# Reading mutations in a minibinder against an Ignisphaera DUF2299 protein

The target, a DUF2299 domain-containing protein from Ignisphaera: MFEEEFIGVEWVKKVEELLKGFGARFEAEESVRIHVGDVIVEVSESGGGFAIALSIEIPKSLSLEDVDRCANAYRDMLKLLVKSGTEPSYELDTSIGYTFLRATIELKDVSEVLDLLRKMLS

The starting minibinder, 70 residues long: RRFSRRDDDGRVKISFDEMPVLFALLLFQAYLRVARDGGDDPEIKFIVPDKMDEIAELSRELFREHRRRD

Here is the predicted structure of the unmutated complex.
């Protein structure tokens, strides 16, 4: 069967194929958002290349439940970073009424994106 | 110091060398504060040791990978 694809963004399809192979939970539009526990991993185009950003929400309250959730998300982010073997840049973003801790890795092309995702998801 | 600040509009760039240690300490302090303020919740005693041990180990591994002894 010949399938006419009107995505306009072929890298998204390549990432989707990889993620389906891992059974990952994701949403794909102009970027790909992957749910790894309480960590949001987002793959997007950046400056002629790509970026993978890992984000966790820092709670505003210090309830036991919120602190525990944040610790779980942080632990999961650290696990992904260890697997990646990369040195991300970190950012604390409070500009939209929420606080996010974000680790971002800049990549040159889709091949590097796929390689990094394989490391983190395996 | 531990943090590098570049933006005053709610964005702070955190040095990677210090982030795993600093955030682990902040989480530990948050757990202690919760235990003191409302809640000698027995669950905190079971959760905090295991989780903080794992976070500390991961932090040490990242720290070793990003700091090279010469």
């Amino acid at each position: 069967m010949f399938e006419e694809e009107f995505i306009g963004v072929e890298w998204v399809k390549k990432v989707e194929e990889l993620l389906k192979g891992f059974g990952a939970r994701f949403e794909a539009e102009e970027s790909v958002r992957i749910h790894v526990g309480d960590v949001i991993v987002e793959v997007s185009e950046s400056g002629g290349g790509f970026a993978i950003a890992l984000s966790i929400e820092i709670p505003k309250s210090l309830s036991l439940e919120d602190v525990d959730r944040c610790a779980n998300a942080y632990r999961d982010m650290l696990k992904l970073l260890v697997k990646s073997g990369t040195e991300p840049s970190y950012e604390l973003d409070t500009s939209i009424g929420y606080t996010f801790l974000r680790a971002t890795i800049e990549l040159k092309d889709v091949s590097e994106v796929l390689d990094l995702l394989r490391k983190m998801l395996s | 110091r531990r943090f590098s600040r570049r933006d005053d509009d709610g964005r702070v760039k955190i040095s990677f060398d210090e982030m795993p240690v600093l955030f682990a300490l902040l989480l530990f302090q948050a757990y202690l504060r919760v235990a003191r303020d409302g809640g000698d919740d027995p669950e905190i005693k079971f959760i905090v040791p295991d989780k903080m041990d794992e976070i500390a180990e991961l932090s040490r591994e990242l720290f070793r990978e990003h700091r090279r002894r010469d």

The site has two parts. Along an exposed strand edge, target Y90, L92 and the adjoining loop residue T94 form backbone hydrogen bonds with binder I14, V12 and G10. Beside it, the binder's second and third helices cover a largely helical target surface, with hydrophobic I58, L64, V67, A71, Y74, L78 and V82 bordered by charged D68, R75 and K79.

All structures and effects on binding here are a prediction model's plausible estimates, not measurements. Each variant is built on and compared with the baseline, the best design so far.

## 1. K13W

What happens when K13W puts a large aromatic ring on the binder's strand?

The variant ranks worse and is dropped. K13 only grazes target S89 and Y90, and with tryptophan the model cannot place the binder reliably, so the contacts offer no explanation.

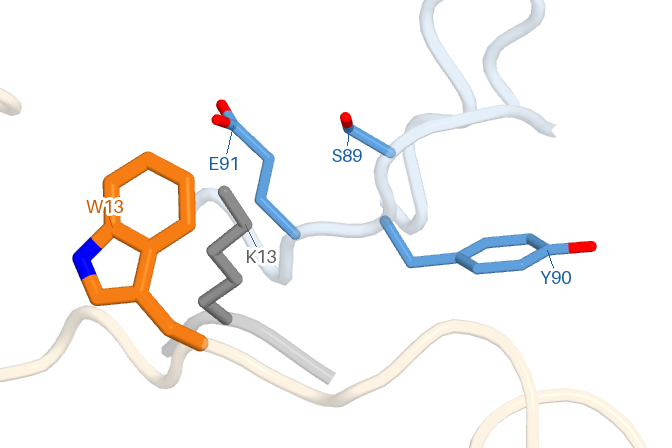
K13W beside target S89, Y90 and E91, with the old side chain gray, the new one orange and target residues blue. The close-ups each come from a single predicted structure, whose polar contacts are dashed; the description keeps to bonds found in a majority of the models.

## 2. L26F

How does L26F, in the second helix, compare?

It scores far above the baseline and is carried forward. Leucine has no consistent contact with the target, whereas phenylalanine reaches target I58. The larger ring probably buries hydrophobic surface that leucine leaves open. Elsewhere, binder R11, F16 and H66 gain contacts with target E91, E87 and T86, respectively, while binder L62 loses target L78.

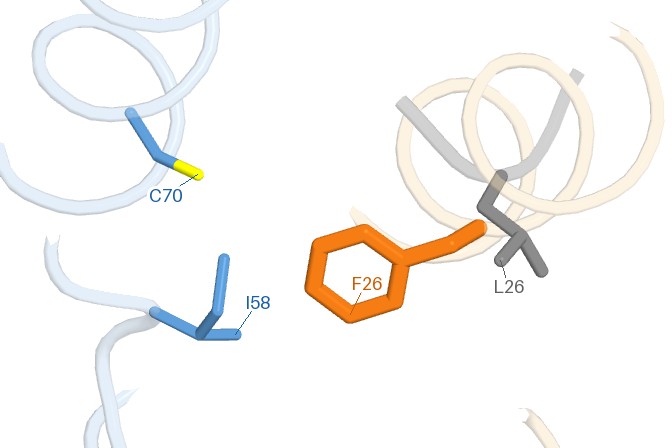
L26F with target I58 and C70.

## 3. F23M

What does F23M do, one turn earlier on the same helix?

It is predicted to stabilize the complex and joins the baseline. Methionine keeps the ring's contacts with target I58, Y74 and L101, giving up C70. No new contact accounts for the gain, though a flexible hydrophobic chain may fit more easily beside binder F26.

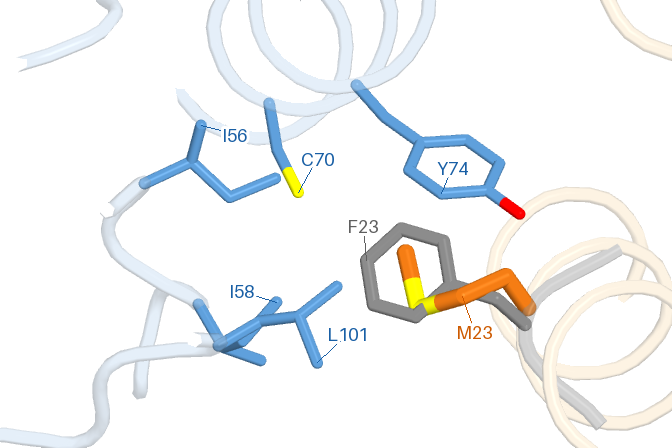
F23M among target I56, I58, C70, Y74 and L101.

## 4. R1N

Does R1N, which removes a charge from the binder's first residue, matter?

The ranking barely moves, and the baseline stands. Neither arginine nor asparagine engages the target steadily from this terminal loop.

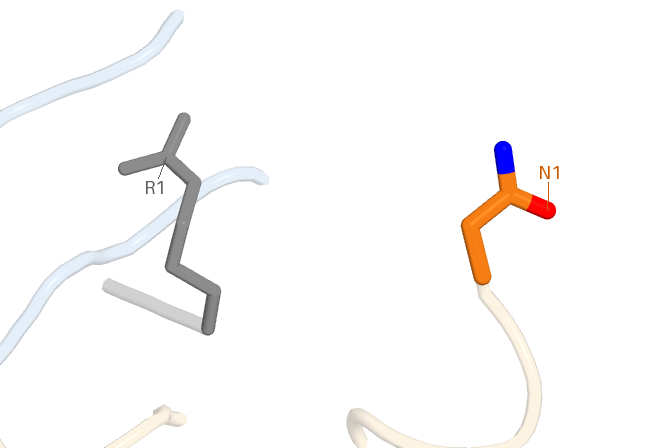
R1N, with the old binder laid onto the new pose and no target residue close enough to draw.

## 5. R2Y

What about R2Y, next door?

This variant scores level with the baseline and is not kept. Neither side chain settles against the target. A hydrogen bond appears between binder H66 and the backbone of target T86, without evident benefit.

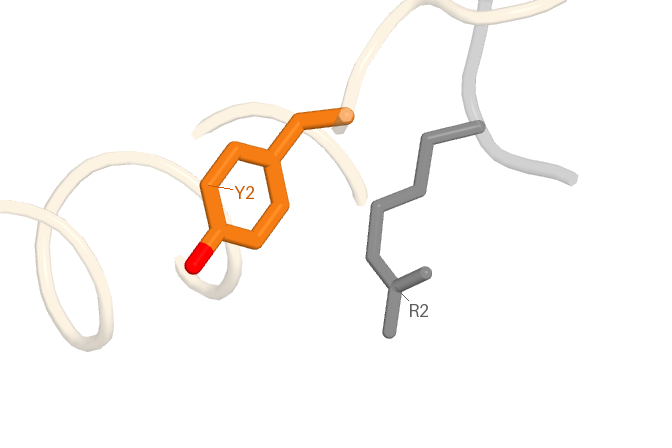
R2Y, with the old binder overlaid on the new pose and no target residue nearby.

## 6. R1N/S4F/E65Q/D70Q

How does the binder fare with R1N/S4F/E65Q/D70Q, changes near both ends?

It is more likely to bind, by the model, and all four mutations are carried forward. Positions 1, 4 and 70 lack steady target contacts before and after. In the third helix, Q65 lies against target V82 and hydrogen-bonds to its backbone, where E65 had no regular partner.

An amide can donate a hydrogen bond to a backbone carbonyl, which a carboxylate cannot. That makes E65Q a plausible contributor, but its effect is not separated from the others.

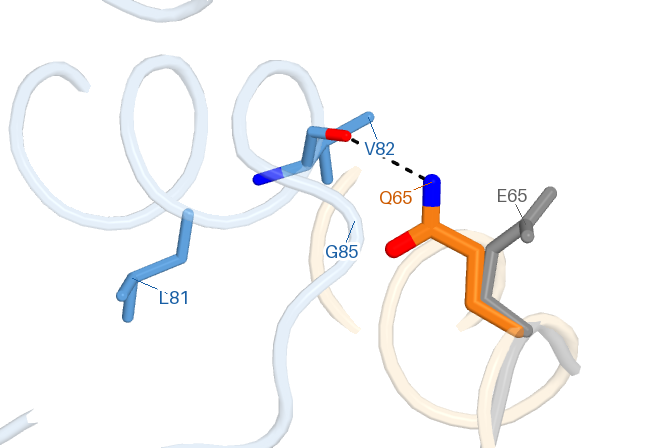
E65Q with target L81, V82 and G85.

## 7. G10L

What follows when G10L adds a side chain to the loop before the binder's strand?

The computed effect is negligible, so glycine stays. Leucine preserves the backbone hydrogen bonds to target T94 and also rests against that residue, while binder I44 loses touch with target L64.

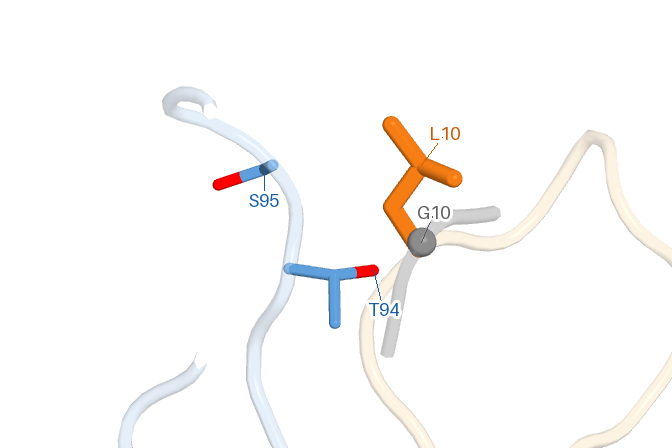
G10L beside target T94 and S95.

## 8. I55N

How does the third helix respond to I55N?

The variant ranks far worse and is discarded. I55 sits against target A71, Y74 and R75, and asparagine retains only Y74 and R75. The likely cost is placing a polar amide in a hydrophobic part of the interface, where it sheds water without gaining a hydrogen bond to the target. The salt bridge from binder R67 to target E87 also disappears.

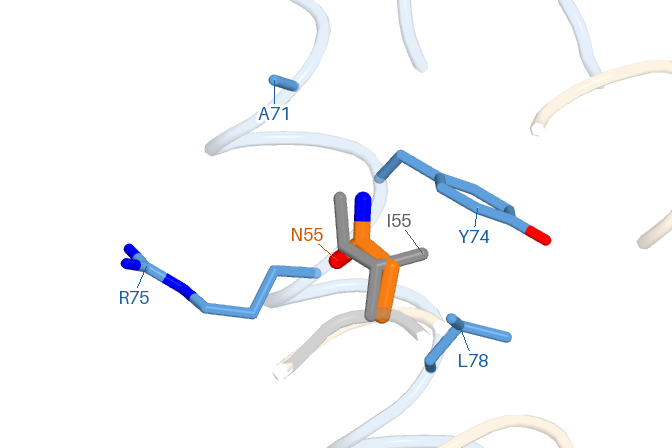
I55N with target A71, Y74, R75 and L78.

## 9. R11P/K13R/I14L/L58D

What comes of R11P/K13R/I14L/L58D, spanning the strand region and third helix?

The combination is predicted to destabilize the complex greatly and is rejected. P11 still touches target E91 and D93, R13 stays peripheral, and L14 keeps its backbone bond to target Y90, but binder G10 loses its hydrogen bonds to target T94. D58 forms a salt bridge with target R75 while surrendering leucine's contacts with target L78 and K79.

Proline may distort the strand, and aspartate may suit the hydrophobic surface poorly. Neither is tested alone.

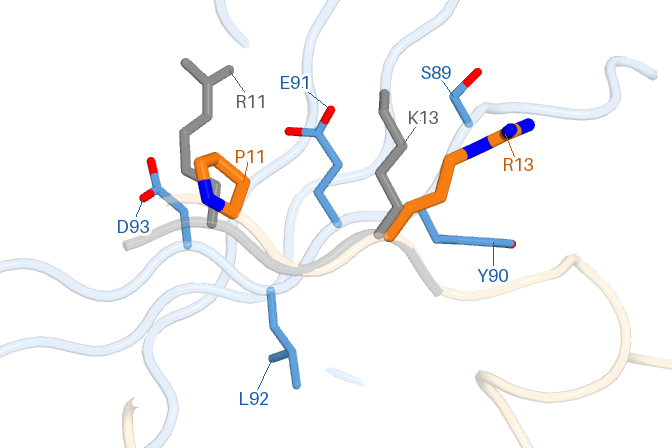
R11P and K13R opposite target S89 through D93.

## 10. I14L

What does I14L do by itself, just past the binder's strand?

It ranks about the same, leaving the baseline unchanged. Leucine maintains the backbone bond to target Y90 and the contact with target L92, and adds packing against Y90 as binder F16 loses it. Either hydrophobic isomer appears to serve.

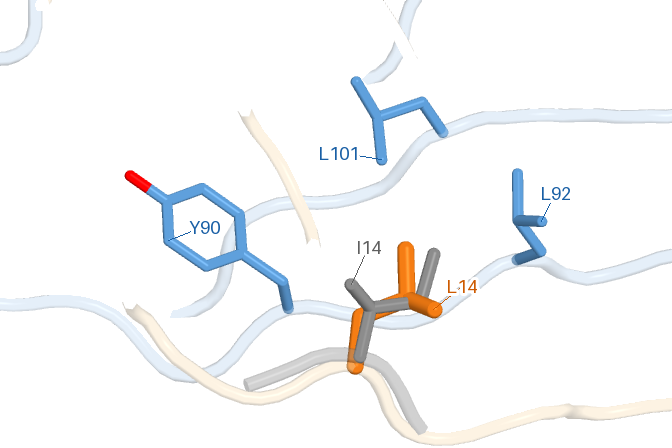
I14L with target Y90, L92 and L101.

## 11. K13R

And how does K13R fare alone?

The model finds binding about equally likely, and lysine stays. Both side chains merely brush target Y90 and E91. With K13R and I14L each neutral, suspicion in variant 9 shifts toward R11P, L58D or an interaction among the mutations.

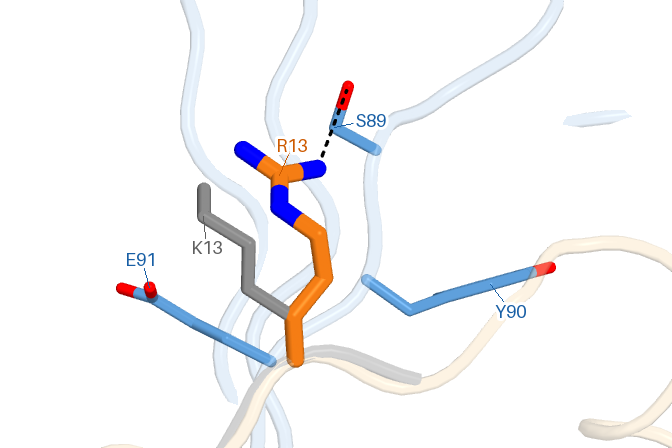
K13R beside target S89, Y90 and E91.

## 12. D8V

Does D8V, replacing an acid in the first helix, change the prediction?

It makes no appreciable difference and is left out. Neither residue holds a contact with the target, so valine's hydrophobic surface seems to have nothing there to cover.

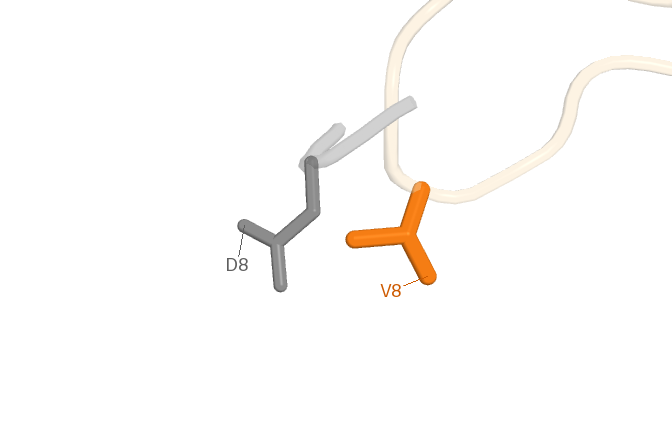
D8V, with no target residue in drawing range.

## 13. R11Q/F26L/I55V/R67Y

Where does R11Q/F26L/I55V/R67Y land?

It scores far below the baseline and is abandoned. Q11 keeps target D93 but loses E91, and L26 scarcely reaches target I58. V55 exchanges target A71 for L78, and Y67 forfeits the salt bridge to target E87.

F26L reverses the large gain of variant 2, making it a strong suspect, although the other mutations may share the cost.

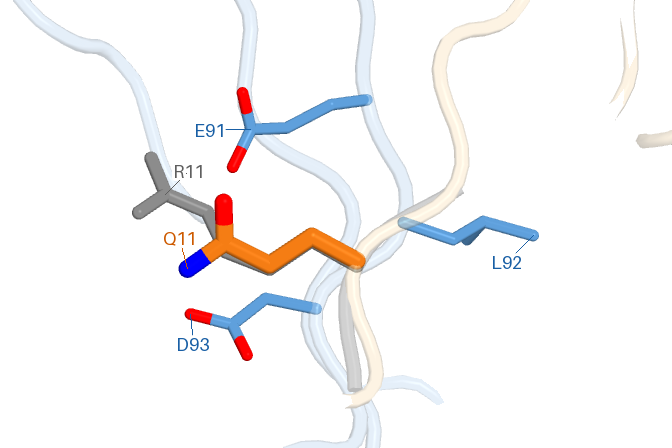
R11Q with target E91, L92 and D93.

## 14. V12G/L25R/R33L/R67I

What is the net effect of V12G/L25R/R33L/R67I?

It is computed to be roughly neutral, and the baseline holds. G12 retains the backbone bond to target L92, and position 25 remains without a target partner. L33 largely withdraws from target L62, I67 loses the bridge to target E87, and binder I55 loses target A71.

These contacts may be dispensable, or offset by new ones such as binder R6 against target T94. Losing A71 alone therefore seems an incomplete explanation for I55N.

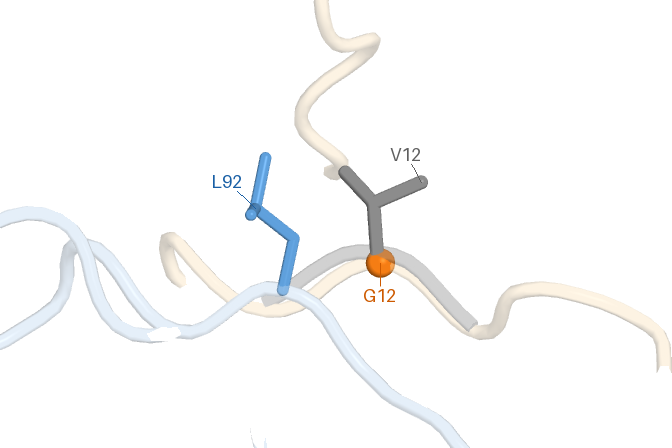
V12G opposite target L92.

## 15. V12A

How does V12A, trimming a side chain on the strand, compare?

It ranks alongside the baseline, which keeps valine. Alanine makes the same backbone hydrogen bond to target L92 as valine and glycine, suggesting that this position works mainly through its backbone.

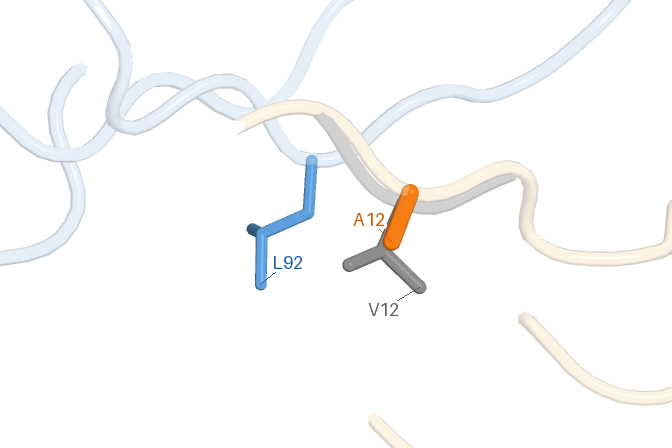
V12A opposite target L92.

## 16. G38S

What does G38S do in the second helix?

Predicted stability is essentially unchanged, and the mutation is not adopted. Neither residue has a lasting target contact. Binder M19 and F26 pick up target Y74 and P59, respectively, to no clear advantage.

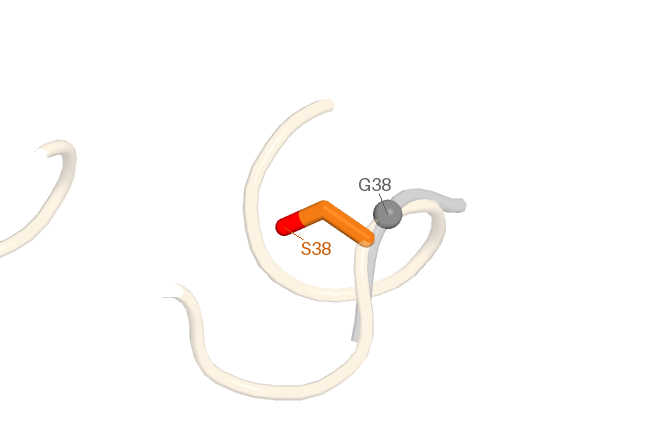
G38S, with no target residue near enough to show.

## 17. R11L

What happens when R11L removes a positive charge from the strand?

The variant scores about even, so arginine remains. R11 lies against target E91 and D93 but also near the positive target R102. Leucine keeps only the D93 contact. Lost attraction and relieved repulsion may roughly cancel on this mixed-charge surface.

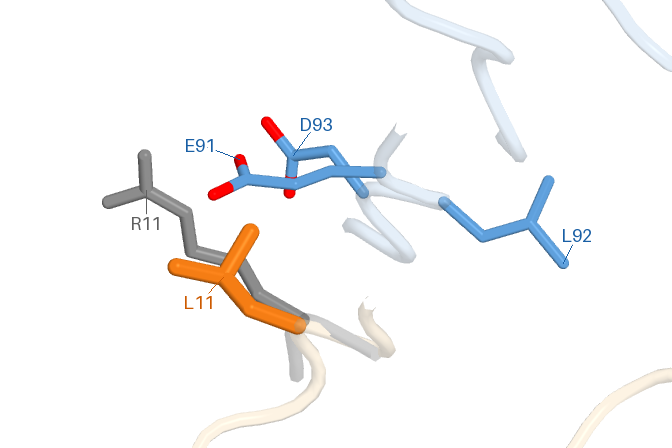
R11L with target E91, L92 and D93.

## 18. G10Q

How does G10Q, a polar replacement in the loop, perform?

It ranks neither better nor worse and is set aside. Glutamine adds a contact with target S95 while the backbone bonds to target T94 persist. As with leucine, the side chain appears to matter little.

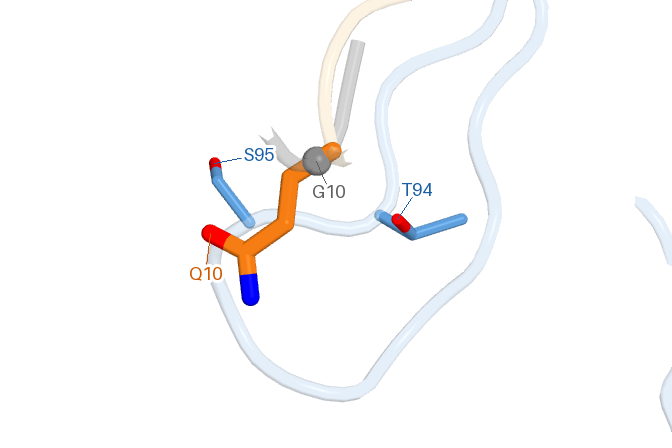
G10Q beside target T94 and S95.

## 19. D9P/R11D/Y31R/H66R

What does the model make of D9P/R11D/Y31R/H66R?

The set is computed to be unfavorable and is not kept. P9 loses a faint contact with target S95. D11 bridges to target R102 but sits near the like charges of target E91 and D93. R66 forms a salt bridge with target E87 as binder R67 loses its own.

In the second helix, R31 gives up tyrosine's packing against target L64, V67 and A71 and its hydrogen bond to target D68. That loss is a plausible cause, though the mutations cannot be judged separately.

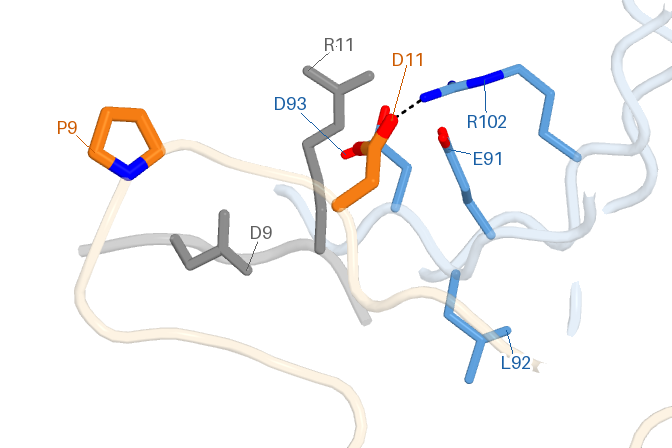
R11D and D9P with target E91, L92, D93 and R102.

## The resulting design and what this target wants

The best design is variant 6, carrying R1N/S4F/F23M/L26F/E65Q/D70Q relative to the start: NRFFRRDDDGRVKISFDEMPVLMALFLFQAYLRVARDGGDDPEIKFIVPDKMDEIAELSRELFRQHRRRQ

It ranks far better than the starting binder, and its interface is predicted with confidence.

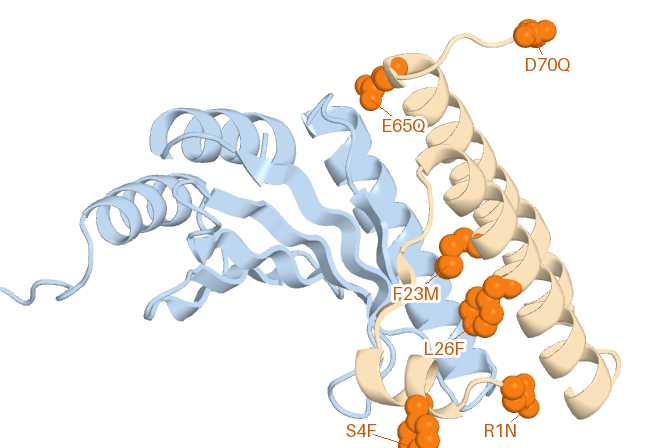
The whole final complex, with the target pale blue, the binder pale orange and side chains that differ from the start as orange spheres.

The predictions favor a binder that pairs its backbone with the target's strand edge and covers the neighboring surface with hydrophobic side chains. On the second helix, they prefer aromatic F26 against target I58 and flexible M23 among target I58, Y74 and L101. Binder Y31 adds both packing and a hydrogen bond. On the third helix, they favor nonpolar I55, with binder L58 and L62 extending the hydrophobic face. Around the rim, the best model matches binder K51 with target D68, binder E54 with target R75 and K79, and binder Q65 with the backbone of target V82, though none of these is tested alone.

Binder positions 10, 12 and 14 supply the backbone pairing and tolerate the replacements tried singly, while single changes away from the interface achieve little. The predictions argue against leucine at 26, asparagine at 55 and tryptophan at 13. Less directly, from combined mutations, they caution against proline at 11 and charged residues in place of Y31 or L58.